# Designing a minibinder against a helical surface of YbaB

A binder for this site on the nucleoid-associated protein YbaB faced a problem of mixed chemistry. The target's helices displayed leucine, isoleucine, valine and methionine side chains among charged and polar ones. Covering such a surface releases water from nonpolar groups, but it can also strip water from charges, which is costly.

The target had this sequence: MTFPALDRIEALARNLDGWQRELGARMAELEQSSAEGVSDSGLVTVTAAADGKILSTEINARAMRFDSYTLAEEFTAAANRAQEAAAARVREIVGEVMGNTPAADRPSDDGYGHDRY

The starting design was an 86-residue minibinder: DNDTFPFSVLGVSFSATLENEEEIASQIADLILAATIKELKKAIKDLKKAKKELENYKKSKYYKYTKKAINFGIFLAKFLLKVKSS

All structures and effects described here were computed, and none was measured by experiment. Each variant was compared with its parent, the best design up to that point. Substitutions were always in the binder, and target residues are identified as such.

## Along binder helices 1 and 3

The first variant combined P6→K, at a strand position with no lasting target contact, and V83→L in helix 3, where valine rested against target M27. Predicted affinity was essentially unchanged, and the starting design remained the parent. K6 also stayed clear of the target, while L83 reached target M27, L30, E31 and V90. Binder Y65 lost its contact with target I9, which may have offset this wider coverage.

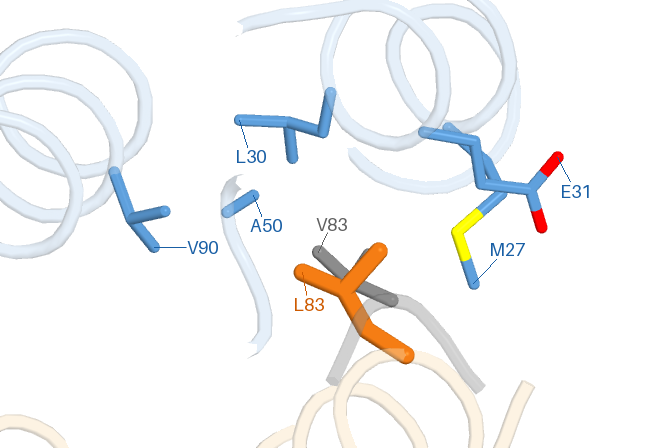
V83→L is shown near target M27, L30, E31 and V90, with the old side chain gray, the new one orange and target residues blue. In every panel, a dashed line is a polar contact in that particular model; the text counts only contacts that most of the models share.

E22→F was paired with F75→M. The helix 1 glutamate had formed a salt bridge with target R8 and touched L12, and the helix 3 phenylalanine had lain against target Q20 and L23. The pair was computed to be neutral and was not kept. Both new side chains retained the old partners, though without the salt bridge, and the binder shifted. Target L16 exchanged binder F72 for A25 and K68, so gains and losses may have balanced.

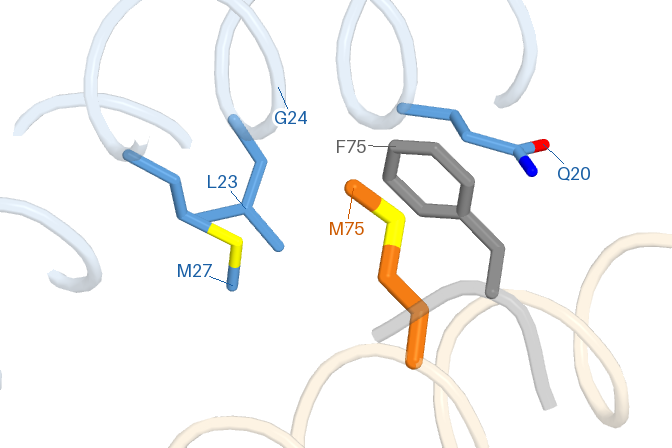
F75→M is shown beside target Q20, L23, G24 and M27.

E21→L came with L80→I. E21 had no persistent partner on the target, and L80 only grazed target V90. This variant was expected to enhance affinity and became the parent. L21 now met target I9, while I80 made only marginal contact with target V90 and V94. Replacing a carboxylate with hydrocarbon beside an isoleucine was the likelier explanation, although neither substitution was tested alone.

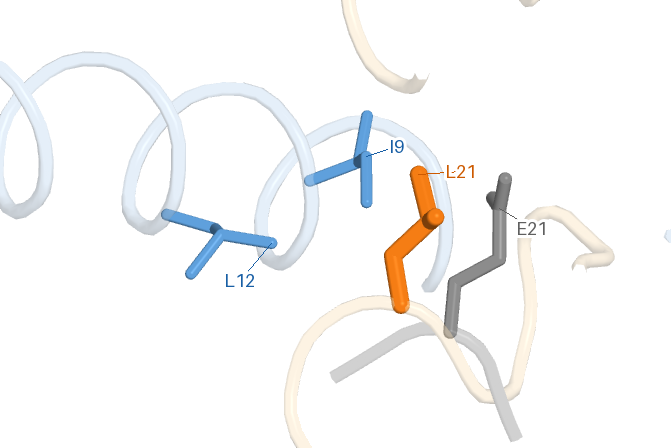
E21→L is shown with target I9 and L12.

A25→V added two methyl groups to a helix 1 residue that had made no sustained target contact. The substitution was computed to be strongly favorable and was carried forward. V25 reached target L16, and binder F72 lost contact with target L23. Valine generally suits a helix less well than alanine, so the gain probably came from filling a nonpolar gap between the proteins.

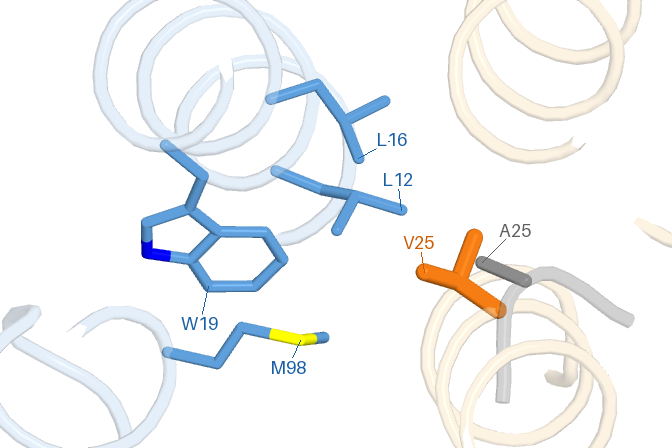
A25→V is shown among target L12, L16, W19 and M98.

## Around the ends of binder helix 1

L18→E and L33→Y replaced two leucines, one in a loop against target I9 and one in helix 1 against target V94. Together they were expected to reduce affinity greatly, and the parent was retained. E18 scarcely reached target I9. Y33 contacted target R91 and V94, but binder A29 separated from target M98. A charge beside a nonpolar residue, a bulky ring propping the helices apart, or both could have been responsible.

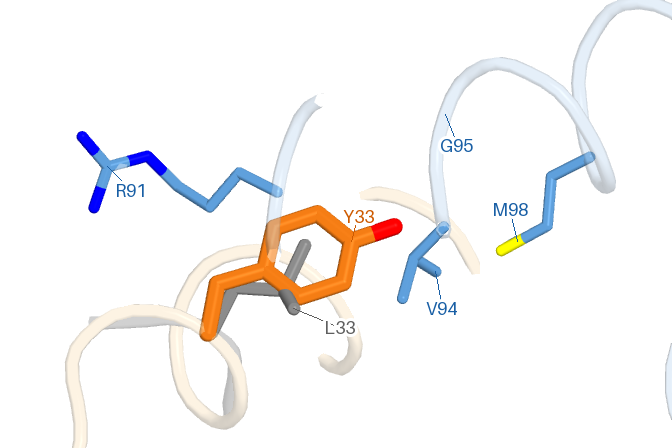
L33→Y is shown with target R91, V94, G95 and M98.

Another variant joined E22→D to L33→P. In the parent, E22 touched target L12, and L33 touched target V94. The computed effect was strongly unfavorable, so neither was adopted. D22 kept target L12 and formed a salt bridge with R8, and P33 contacted target R91 and V94. These contacts did not explain the loss. Proline lacks the amide hydrogen used in helical hydrogen bonds and may have destabilized helix 1, though its effect was not isolated.

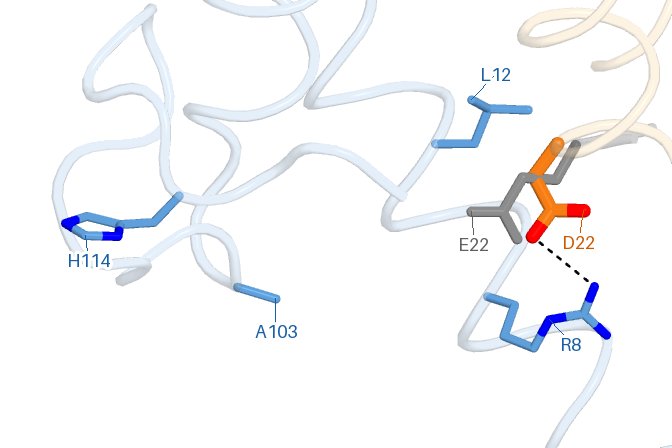
E22→D is shown near target R8 and L12.

## Facing the target's N-terminal helical stretch

A69→K and F75→Y both altered helix 3, where A69 lightly brushed target L16 and F75 covered target Q20 and L23. A large reduction in affinity was predicted, and the parent stood. K69 still only skirted target L16. Y75 kept both partners and added a hydrogen bond to the backbone of target Q20, while binder F72 gained contacts with the same two residues. The cost was not evident from these contacts, but might have arisen from placing a long, charged lysine in nonpolar surroundings.

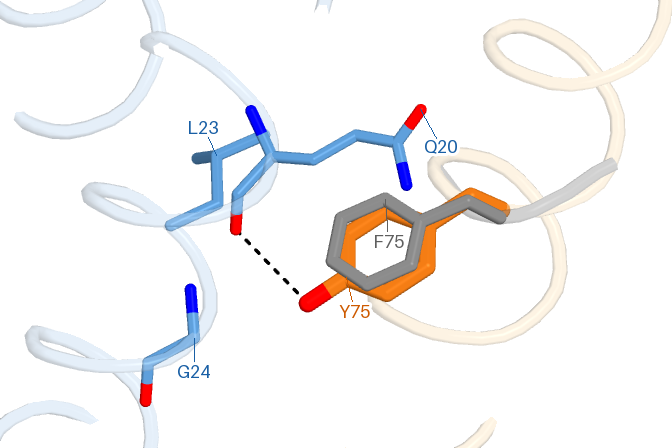
F75→Y is shown beside target Q20, L23 and G24.

F75→Y, opposite target Q20 and L23, was then combined with L18→Y, at the loop leucine that touched target I9. This combination left predicted affinity about where it was and was not kept. Y18 spread across target A5, L6 and I9, and Y75 again bonded to the backbone of target Q20. The comparison pointed to K69 as the likelier liability in the preceding variant, unless Y18 was masking a penalty from Y75.

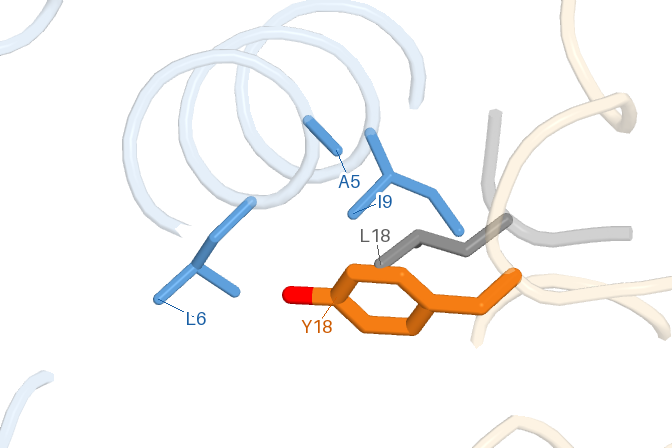
L18→Y is shown with target A5, L6 and I9.

## Near target M98 and M27

S26→H and F79→Y were made together. S26 in helix 1 had no regular target partner, whereas F79 in helix 3 lay across target L23, M27 and L30. The pair was computed to be favorable, and both substitutions entered the parent. H26 reached target M98. Y79 preserved the ring's contacts and hydrogen-bonded to the backbone of target L23, and binder F72 picked up target Q20 and L23. Better coverage of the methionine, the added hydrogen bond, or both may have helped.

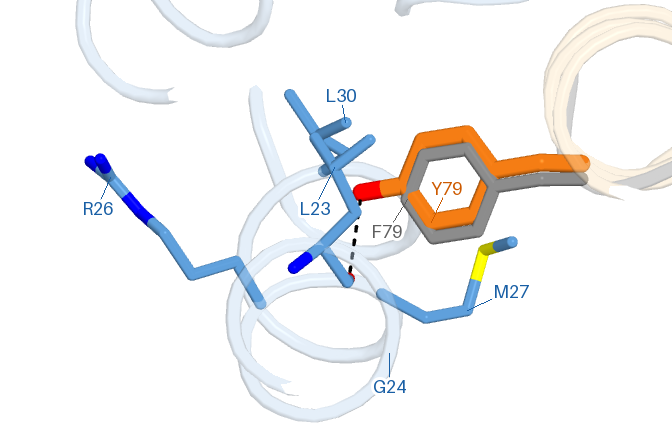
F79→Y is shown among target L23, G24, R26, M27 and L30.

## From target M1 to L23

Y62→W enlarged a helix 3 ring that had only glanced off target M1. No appreciable change in affinity was expected, and tyrosine stayed. W62 held no consistent contact with the target, suggesting that the position was too peripheral for a larger ring to matter.

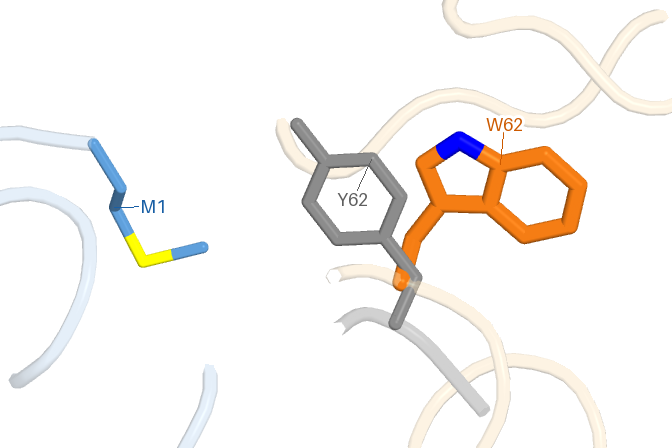
Y62→W is shown with target M1.

A69→L lengthened the side chain at the fringe of target L16. The computed effect was neutral, so the parent kept alanine. L69 was no more engaged with that leucine, and binder L21 lost target L12. Tolerance of a larger nonpolar residue suggested that any penalty from the earlier lysine owed more to charge than to size.

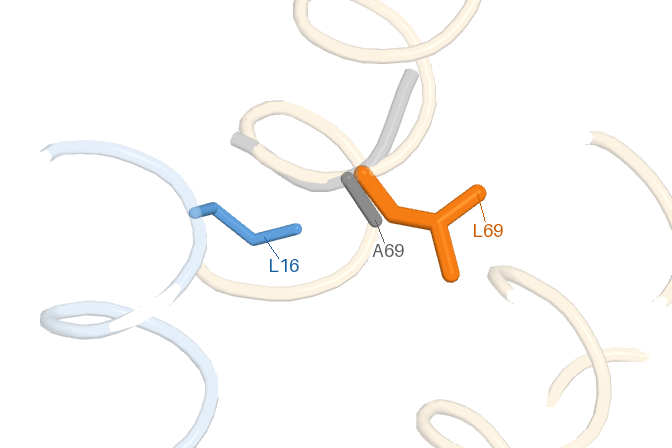
A69→L is shown beside target L16.

L18→V and A69→G shortened the residues that respectively touched target I9 and brushed target L16. Predicted affinity hardly moved, and the parent was unchanged. V18 contacted target A5 and I9, and G69 remained marginally in touch with target L16. Neither position appeared to demand an exact side-chain volume.

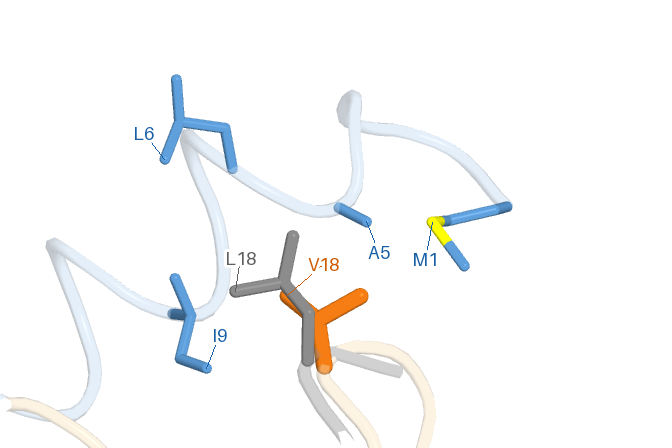
L18→V is shown near target M1, A5, L6 and I9.

F75→L removed the aromatic ring lying over target Q20 and L23. It was computed to make little difference and was not retained. L75 kept only target Q20. Binder F72 lost target L23, and binder Y79 lost its hydrogen bond and its contact with target L30 while gaining G24. Binder L76 meanwhile engaged target L23 and V94, so neighboring side chains seemed able to compensate.

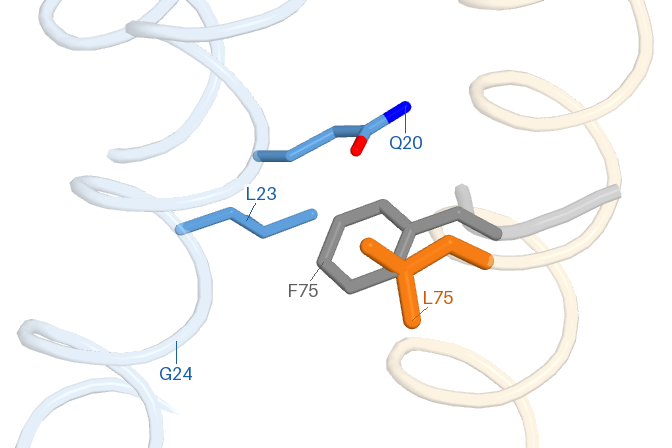
F75→L is shown with target Q20, L23 and G24.

## Beside target R91, E31 and E10

L33→H changed only the leucine that sat against target R91 and V94. This substitution was expected to reduce affinity, and leucine was kept. H33 had the same partners, and binder Y65 even gained a hydrogen bond to target E10. A flat, polar imidazole probably matched the valine and the hydrocarbon part of the arginine less well. That reading also fit the losses in the variants carrying tyrosine or proline here.

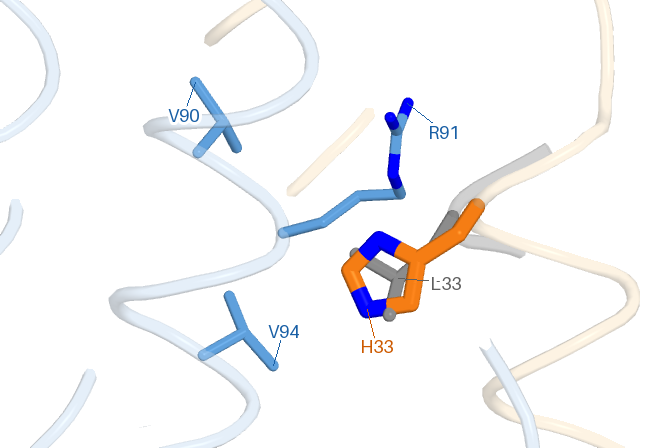
L33→H is shown beside target V90, R91 and V94.

K82→Y replaced a helix 3 lysine that leaned on target M27. The change was computed to be unfavorable and was dropped. Y82 kept that contact and both touched and hydrogen-bonded to target E31, so the contacts alone did not account for the result. Losing a positive charge near the glutamate may have cost more than a neutral hydrogen bond returned.

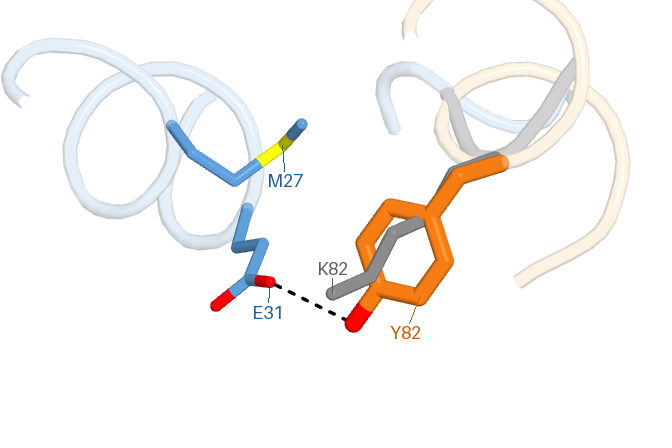
K82→Y is shown near target M27 and E31, with the old binder laid onto the new pose.

Y65→M and Y79→A removed two rings from helix 3. Y65 had covered target I9, E10 and A13, and Y79 had spanned target L23, M27 and L30 while bonding to the L23 backbone. Affinity was expected to stay about the same, and the parent remained. M65 contacted target I9, L12 and A13, while A79 kept only target M27, which binder V83 lost. New contacts from binder L76 to target V94 and from binder K82 to target E31 may have compensated, as may the methionine. Y79 thus seemed dispensable in this combination.

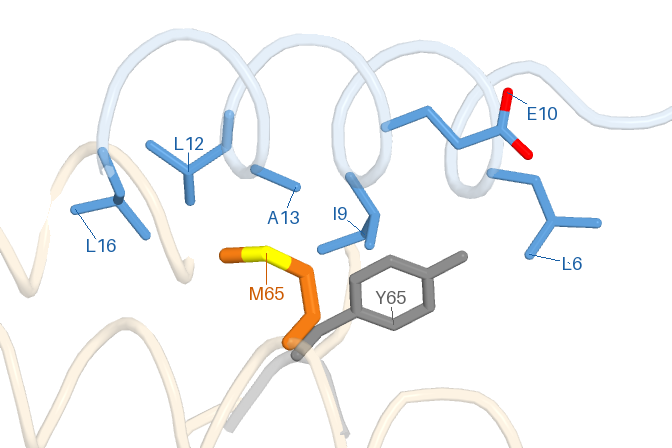
Y65→M is shown among target I9, E10, L12 and A13.

## The whole interface

The best design carried E21→L, A25→V, S26→H, F79→Y and L80→I. It was computed to be far more favorable than the start, and its interface was predicted with confidence.

Its sequence was: DNDTFPFSVLGVSFSATLENLEEIVHQIADLILAATIKELKKAIKDLKKAKKELENYKKSKYYKYTKKAINFGIFLAKYILKVKSS

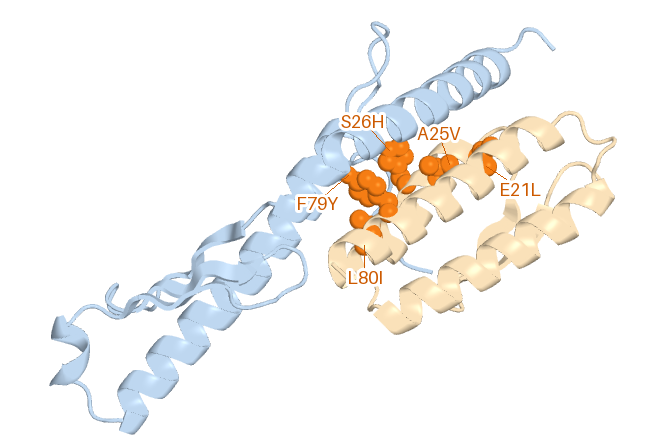
The whole final complex is shown with the target pale blue, the binder pale orange and side chains that differ from the start as orange spheres.

The predictions favored a largely nonpolar face built from two binder helices. Helix 1 presented L21 to target I9 and L12, V25 to target L16, H26 and A29 to target M98, and L33 to target R91 and V94. Single substitutions gave the firmest support to aliphatic residues at two binder positions, valine at 25 and leucine at 33. L21, H26 and Y79 were each favored only as part of a pair.

On helix 3, F72 lay centrally against target L16, W19, Q20, L23 and M98, and binder K68 formed a salt bridge with target D17, though neither was varied. Binder positions 65, 75 and 79 extended the face with aromatic rings but did not strictly require them, and positions 18 and 69 accepted uncharged residues of several sizes.

The predictions favored keeping lysine over tyrosine at binder position 82 and avoiding histidine at 33. Paired substitutions also argued, less directly, against tyrosine or proline at 33 and against charges at 18 and 69. Added hydrogen bonds and salt bridges were no reliable guide to predicted affinity, which rose most when a modest nonpolar side chain was brought against target L16.